The target is the Surface-adhesin protein E-like domain-containing protein from Nitrosomonadales.

Target sequence: MKKIMVMALLMLASTGFAKWEGGYLSNDGKMTLYFDNETIQVNYPLFRSWSLMDFKDPIANNMLSAKILTEYDCDEEKRRVVHVISYSGNKGEGKILSQASSNQAWDVISDEASSAYDLMLTVCGERD

Starting minibinder: MTDEELIKELVEIVKDMSTEEAQEYLDEQVEKYGLAVIAIVLVLYYFKKEGDGLKPLKNSRKRR

Backbone model:
Amino acid sequence: MKKIMVMALLMLASTGFAKWEGGYLSNDGKMTLYFDNETIQVNYPLFRSWSLMDFKDPIANNMLSAKILTEYDCDEEKRRVVHVISYSGNKGEGKILSQASSNQAWDVISDEASSAYDLMLTVCGERD
Amino acid sequence: MTDEELIKELVEIVKDMSTEEAQEYLDEQVEKYGLAVIAIVLVLYYFKKEGDGLKPLKNSRKRR
């Protein structure tokens, strides 16, 4: 009884997979970058957002995706990676293979044509 | 050497490699440095490549 009900619930819940929307494809076609607009953490001028790198082929000990928490300084137009979670499946599925916080140096986002600048504008609420 | 210093050095090593070369090199480093470090290096590698023309997947559908 309980196992049958759990399977039915899982099938119903699978209809809500669209957390990772949009995306940018790398030039080599091997990586897609997705972004989560729903859970942006705000501590002005610092904004934190999750993105997802999704890989076509496994890399680095069977990793197929990584969730990245990136911090943006919306006044100075710079970002840094603060946390990474690696996954054995695509789109943040499967098992967590590793996770770590990092204290990377700030990287100024100077190229207004870049995907990084486009993402910053979205995170900072300057683009709908 | 701190993990942050190691990450910076590994990024410098791979930054000018092709994607295939960088992935092969980093695959070889996982046992030595651990996946947590190598995953961060790979993320930073791709972040530095973003200026080289990431293309919107749903250009005709980007309206939000």

All structures and binding outcomes here are predicted by computation, and none is measured.

## Candidate 1

Q: What does E4D+L44N+S60L do, with swaps in the binder's first helix, third helix and tail?

A: It ranks better than the start and becomes the reference. Binder E4 only rests against target N103, whereas the shorter D4 also meets S102 and hydrogen-bonds to N103 and Q104. N44 gives up most of the leucine's packing against target V81 and Q104, while L60 finds target G22 and G23. The new hydrogen bonds plausibly help, though no swap is tested alone.

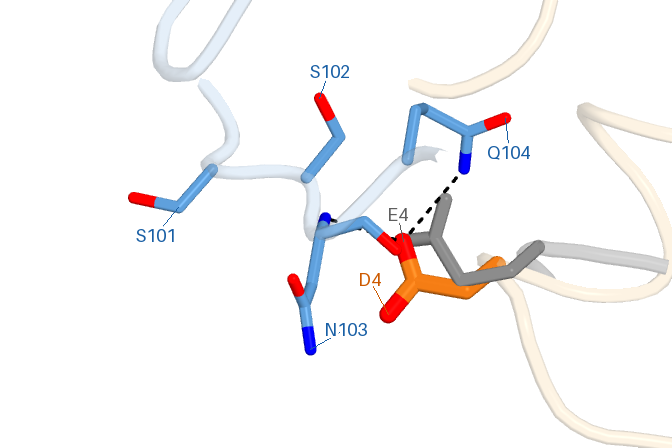
E4D beside target S102, N103 and Q104, with the old side chain gray, the new one orange and target residues blue. These views use one predicted model apiece and draw its polar contacts as dashes; the text follows the consensus of the predictions, so the two can differ.

## Candidate 2

Q: How does F47Y+E50M+D52M fare, around the end of the third helix?

A: It ranks about level, so the reference stays. Binder Y47 keeps the phenylalanine's place among target L33, M53, I68, T70, R79 and V81, adding a hydrogen bond to T70. M50 gains packing against target L33, S115 and A116, while position 52 has no lasting partner either way. The added contacts bring no evident advantage.

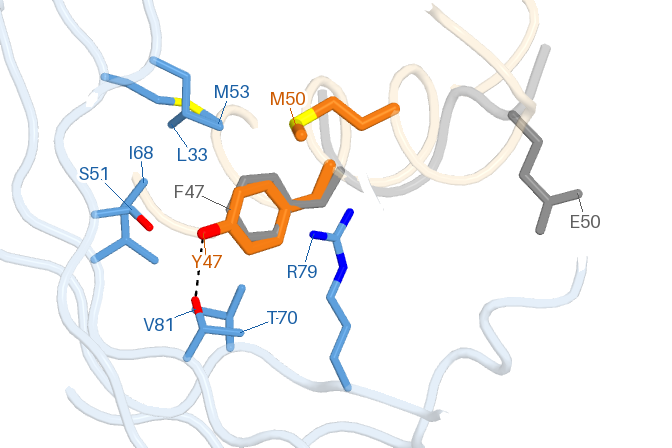
F47Y+E50M with target L33, M53, I68, T70 and R79.

## Candidate 3

Q: What follows from A36G+L57R+R63E, one swap in the third helix and two in the tail?

A: The set is predicted to be tolerated, without displacing the reference. Binder R57 loses the leucine's backbone hydrogen bond to target G23 and now only grazes it. Position 36 remains at the fringe of target S98 and A100, and position 63 stays free. That tail hydrogen bond appears dispensable here.

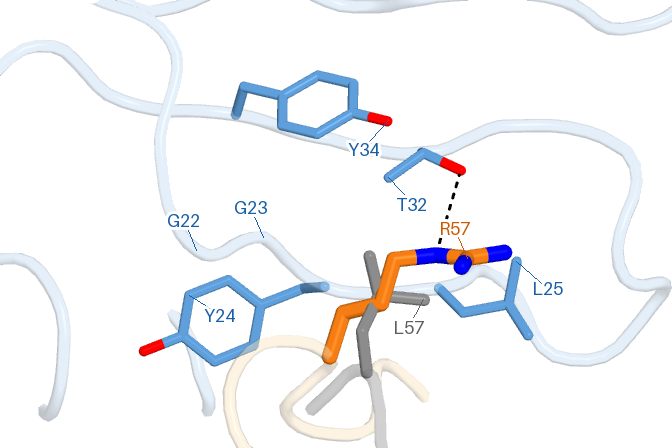
L57R near target G23, Y24 and L25.

## Candidate 4

Q: Where does D27S+F47I+L60M land, spanning the second helix, third helix and tail?

A: It ranks alongside the reference and is not kept. Binder S27 preserves the aspartate's hydrogen bond to the backbone of target A60, and M60 adds target Y24. I47 retains only target M53 and R79 from the ring's broad set of partners. The contacts leave unclear why that loss costs so little, though the other swaps might compensate.

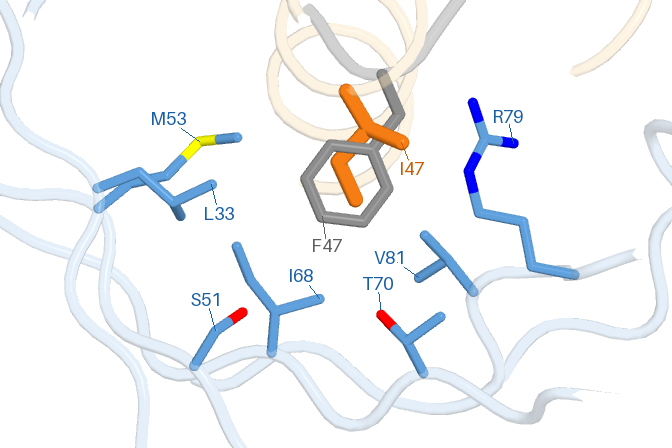
F47I among target L33, M53, I68, R79 and V81.

## Candidate 5

Q: What if V43F+F47S moves the aromatic ring one turn back along the third helix?

A: The calculation disfavors it, and the reference stands. Binder F43 reaches target L33 and R79 but loses the valine's contact with V84. S47 trades the ring's hydrophobic packing for hydrogen bonds to target R79, S115 and A116. The binder shifts, and its D4 leaves target S102 and N103. This surface seems to suit a compact side chain at 43 with a larger nonpolar one at 47.

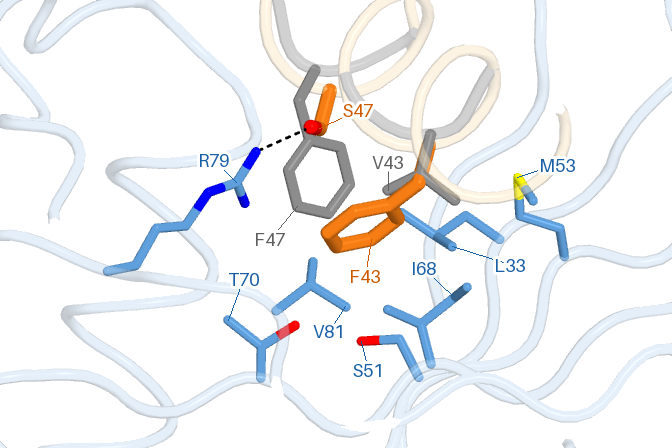
V43F+F47S with target M53, I68, R79 and V81, the earlier binder superposed on the new pose.

## Candidate 6

Q: How does the second helix respond to Q23I+D27S?

A: The pair is predicted to be advantageous and is carried forward in the new reference. Binder I23 lies against target I59 as the glutamine does, but offers a wholly nonpolar partner. S27 keeps the hydrogen bond to target A60 and also nestles against it, while binder V30 loses that contact. A better hydrophobic match to I59 is a reasonable guess, although the credit cannot be divided.

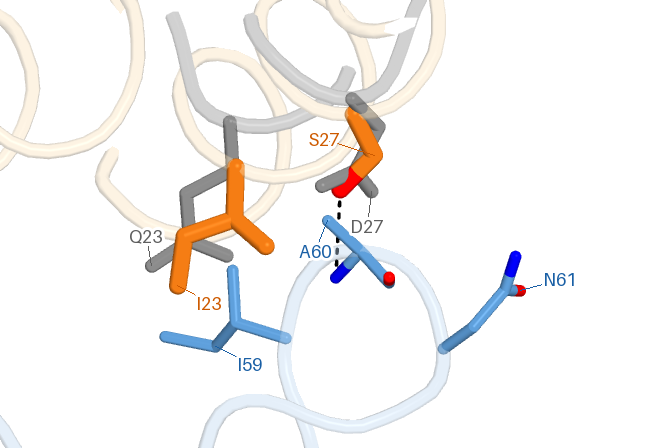
Q23I+D27S beside target I59, A60 and N61.

## Candidate 7

Q: What comes of L42I+F47Y+E50M, all in the third helix?

A: The ranking hardly moves, and the swaps are left behind. Binder I42 holds target I59 but loses the leucine's contact with F55. Y47 again hydrogen-bonds to target T70, and M50 covers target L33, S115 and A116, where the glutamate only skims the surface. These changes may each be minor, or they may cancel.

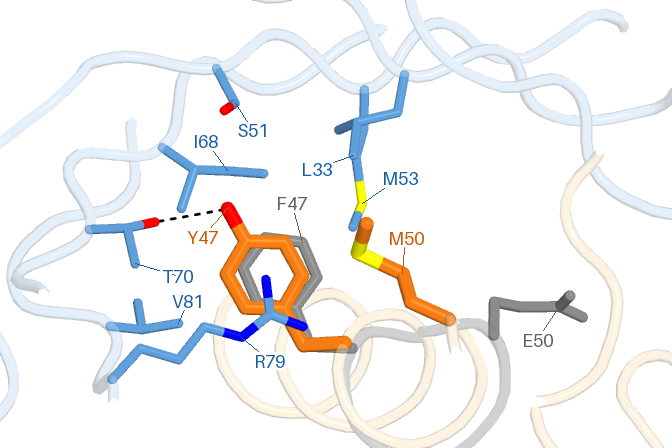
F47Y+E50M near target L33, M53, T70 and V81.

## Candidate 8

Q: And if the same swap at 42 joins one in the second helix, as T19D+L42I?

A: This is predicted to be tolerated, with the reference unchanged. Binder T19 scarcely reaches target D28, whereas D19 sits against it, bringing two negative charges together. I42 again lets go of target F55, as does binder Y46. Neither change carries an evident cost; perhaps water screens the charges.

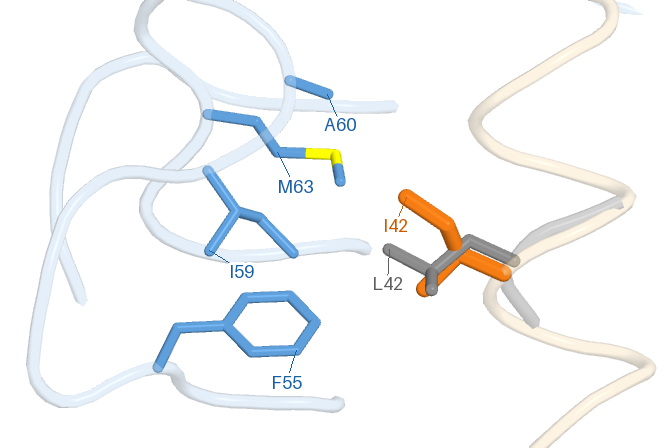
L42I with target F55, I59, A60 and M63.

## Candidate 9

Q: What does F47Y+E50M do on its own?

A: It ranks about the same and is not adopted. Binder Y47 gains the hydrogen bond to target T70 and loses L33, which binder M50 now touches along with S115 and A116. A hydroxyl must shed water to bond within an interface, which may explain the even trade. Comparison with candidate 7 also suggests that L42I matters little.

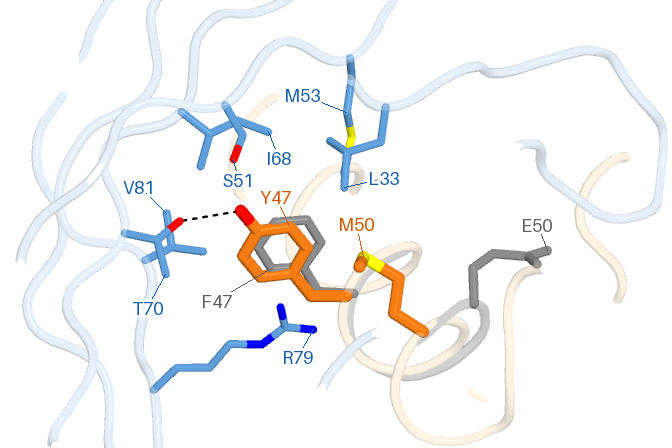
F47Y+E50M among target L33, I68, T70 and R79.

## Candidate 10

Q: How about E50D+R63P, a shorter acid in the third helix and a proline in the tail?

A: The calculation has no clear preference, so the reference remains. Unlike the loosely engaged glutamate, binder D50 forms a salt bridge with target R79 and hydrogen bonds with S115 and the backbone of A116. Position 63 still has no regular partner. The new polar bonds may merely replace those made with water.

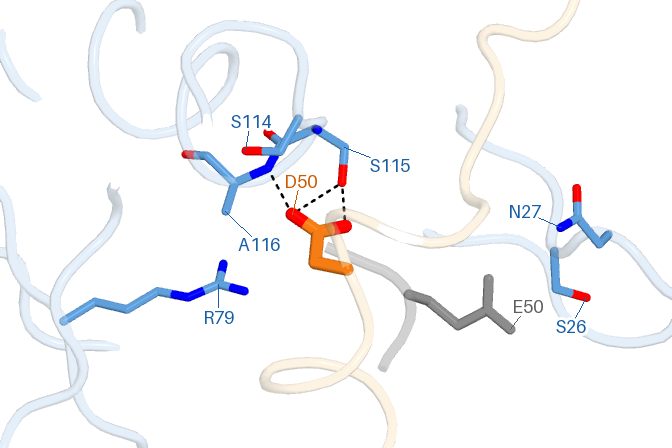
E50D beside target R79, S115 and A116.

## Candidate 11

Q: What happens with D4E+I23K, in the first and second helices?

A: It ranks lower, so binder D4 and I23 stay. The longer E4 keeps the hydrogen bond to target N103 but loses S102 and the bonds to Q104. K23 still lies against target I59, now bringing a charge to a hydrophobic neighbor. Either could be responsible, and both readings agree with candidates 1 and 6.

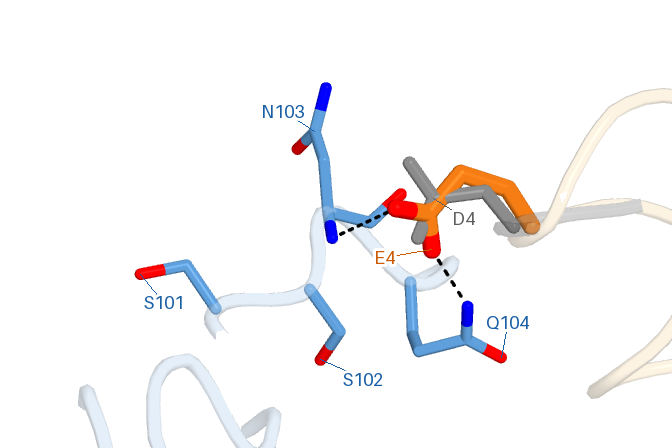
D4E with target S102, N103 and Q104.

## Candidate 12

Q: Where does K48L+E50W rank, replacing two charges on the third helix with hydrophobic groups?

A: It ranks roughly even and is set aside. Binder L48 forfeits the lysine's salt bridge to target D107. W50 spreads much further than the glutamate, across target Y24, L33, R79, A116 and L119, and hydrogen-bonds to S115. Either the gain offsets the loss, or neither position carries much weight.

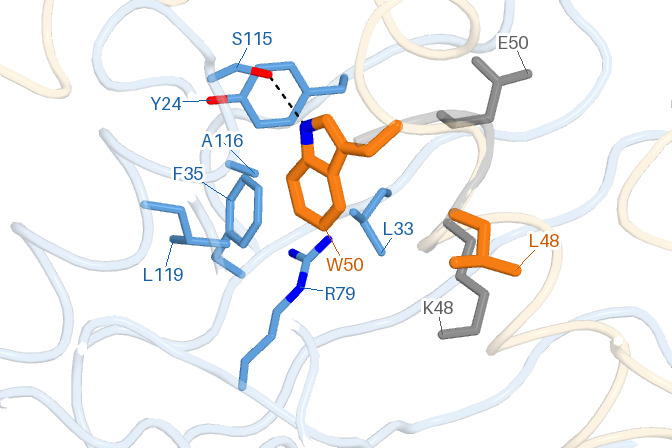
K48L+E50W with target Y24, L33, R79, A116 and L119.

## Candidate 13

Q: What is the effect of L42E+D52K, in the third helix and the loop after it?

A: The pair is predicted to be damaging and is dropped. Binder K52 touches target D111, replacing a like-charge pairing with a seemingly friendlier one. E42 keeps target I59 but loses F55. Since isoleucine at 42 also loses F55 without penalty, the likelier culprit is a carboxylate on a hydrophobic patch, though the swaps are not separated.

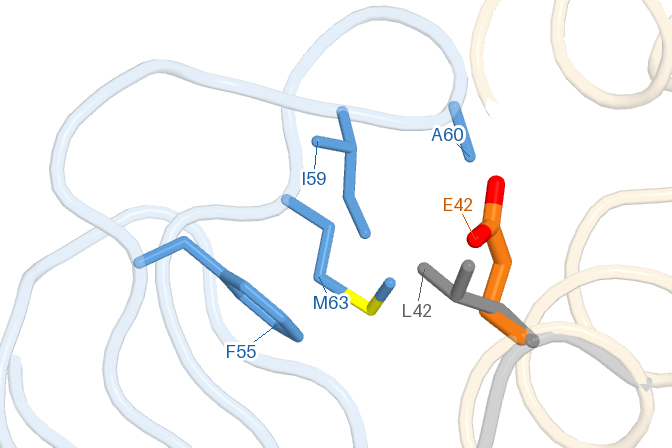
L42E beside target F55, I59 and M63.

## Candidate 14

Q: How does E50M+R61Y do, pairing the methionine with an aromatic residue in the tail?

A: It is neither favored nor disfavored, and the reference holds. Binder M50 again settles against target L33, S115 and A116. Y61 reaches target E21, where the arginine has no consistent contact. Once more, extra contact in this region fails to lift the ranking.

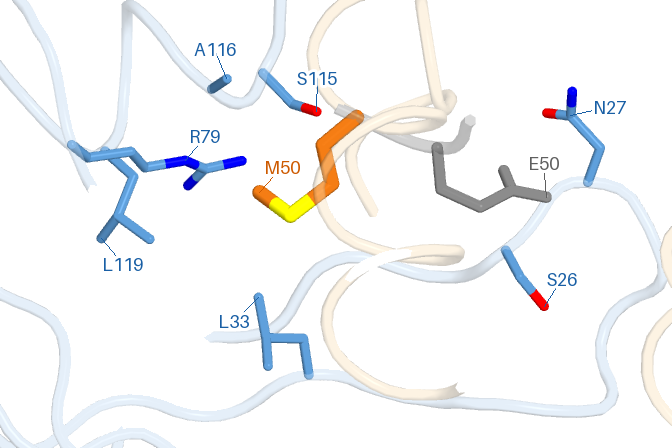
E50M near target L33, S115 and A116.

## Candidate 15

Q: What should we expect from K8S+L57I+L60F, in the first helix and tail?

A: All three together are predicted to be tolerated, but none is carried forward. Binder S8 hydrogen-bonds to target Q104, which the lysine only brushes. I57 preserves the backbone bond to target G23 while losing Y24 and T32, and F60 loses the leucine's faint contact with target E21. The tail seems forgiving about side-chain shape.

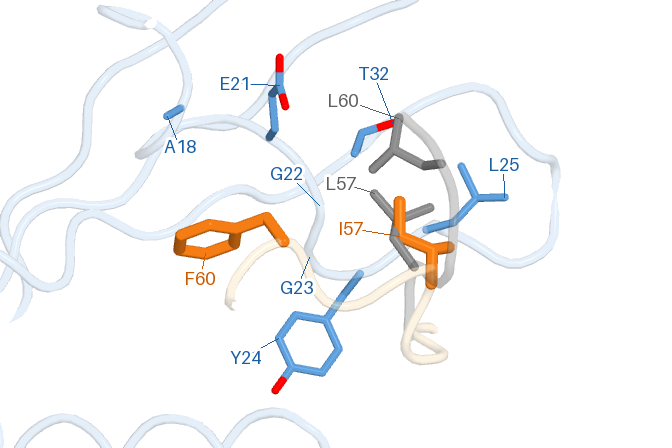
L57I+L60F with target E21, G23, Y24, L25 and T32.

## Candidate 16

Q: What do polar side chains do on the third helix, in V43E+F47H?

A: This candidate ranks worse, leaving the reference in place. Binder E43 makes a salt bridge with target R79 but loses V81 and V84, while remaining beside nonpolar M53 and I68. H47 leaves the phenylalanine's site to hydrogen-bond with target S115 and A116, and binder D4 slips off target S102 and N103. As in candidate 5, new polar bonds apparently cannot repay the lost packing.

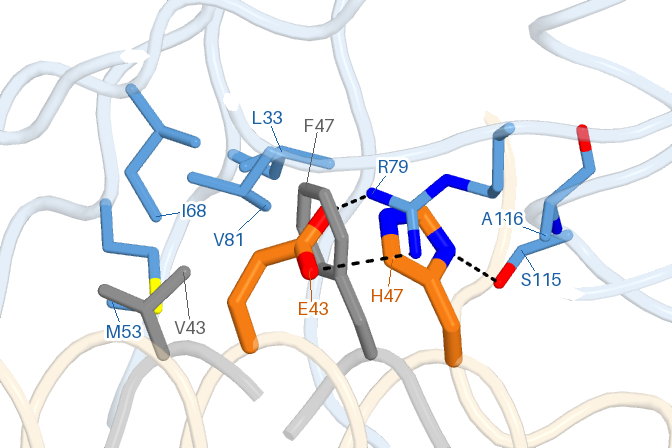
V43E+F47H among target M53, I68, R79, S115 and A116.

## Candidate 17

Q: How does A36K+L57I compare, changing the third helix and tail?

A: Its rank is essentially unchanged, and so is the reference. Binder K36 leans on target A100, which the alanine hardly reaches. I57 loses target T32 but keeps Y24, L25 and the backbone bond to G23. With glycine and lysine both accepted, position 36 looks undemanding.

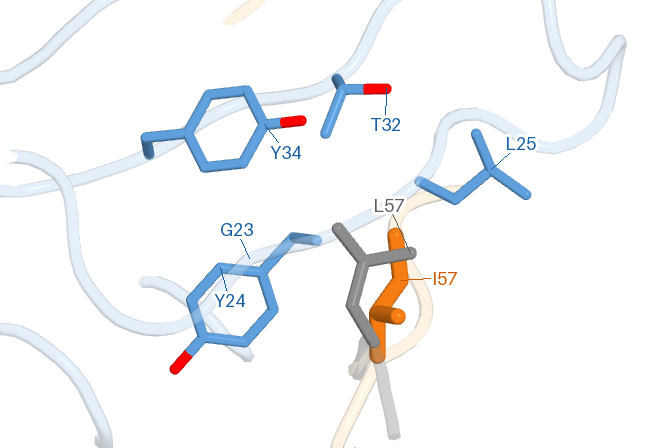
L57I beside target G23, Y24, L25 and T32.

## Candidate 18

Q: What results from V43P+R64M, within the third helix and at the binder's tip?

A: It ranks far lower and is discarded. Binder P43 keeps target M53 and gains L33, but loses I68, V81 and V84. The binder repositions, and its D4 parts from target S102 and N103. Position 64 has no stable contact before or after, so suspicion falls on proline, which lacks the backbone NH that a helix uses and may distort this one.

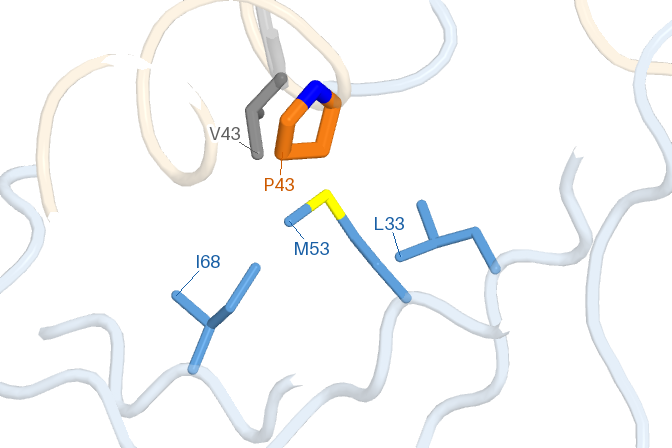
V43P with target L33, M53 and I68, the earlier binder superposed on the new pose.

## What the target wants

The best design is candidate 6, which carries E4D+Q23I+D27S+L44N+S60L. It ranks far better than the start, and its interface is predicted with confidence.

Final sequence: MTDDELIKELVEIVKDMSTEEAIEYLSEQVEKYGLAVIAIVLVNYYFKKEGDGLKPLKNLRKRR

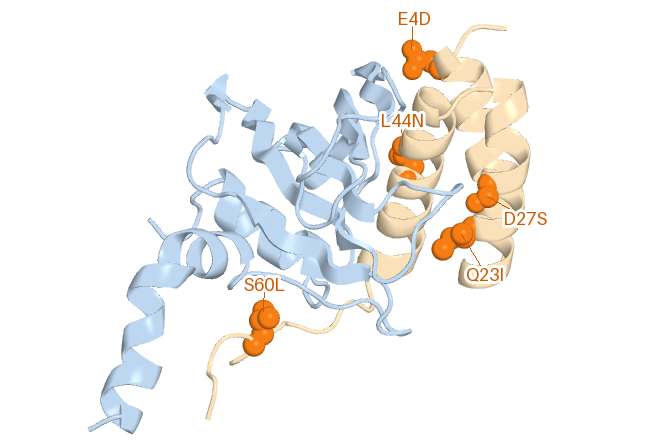
The whole final complex, with the target pale blue, the binder pale orange and side chains that differ from the start as orange spheres.

The predictions favor a hydrophobic helix face laid across the target's strands. Binder V43 supplies a compact, nonpolar fit to target M53, I68, V81 and V84. Position 47 suits a sizeable hydrophobic group, with phenylalanine retained and tyrosine or isoleucine tolerated. Position 42 suits leucine or isoleucine beside target I59. Binder L35, I40 and Y46 extend this face, but are never varied.

Around that core, the favored designs have aspartate at 4, hydrogen-bonding to target N103 and Q104, and isoleucine at 23 with serine at 27, against target I59 and A60. Each of these preferences rests on combined swaps. The tail makes backbone hydrogen bonds to target G23 and L25 and accepts varied side chains at 57 and beyond, while extra contacts from binder positions 36, 50 and 61 bring no predicted gain.

The calculation disfavors candidates that put charge at binder positions 23, 42 or 43, lengthen the acid at 4, or pair a bulky or charged 43 with a polar 47. Most of all, it disfavors the one with proline at 43, in the middle of the main contact helix.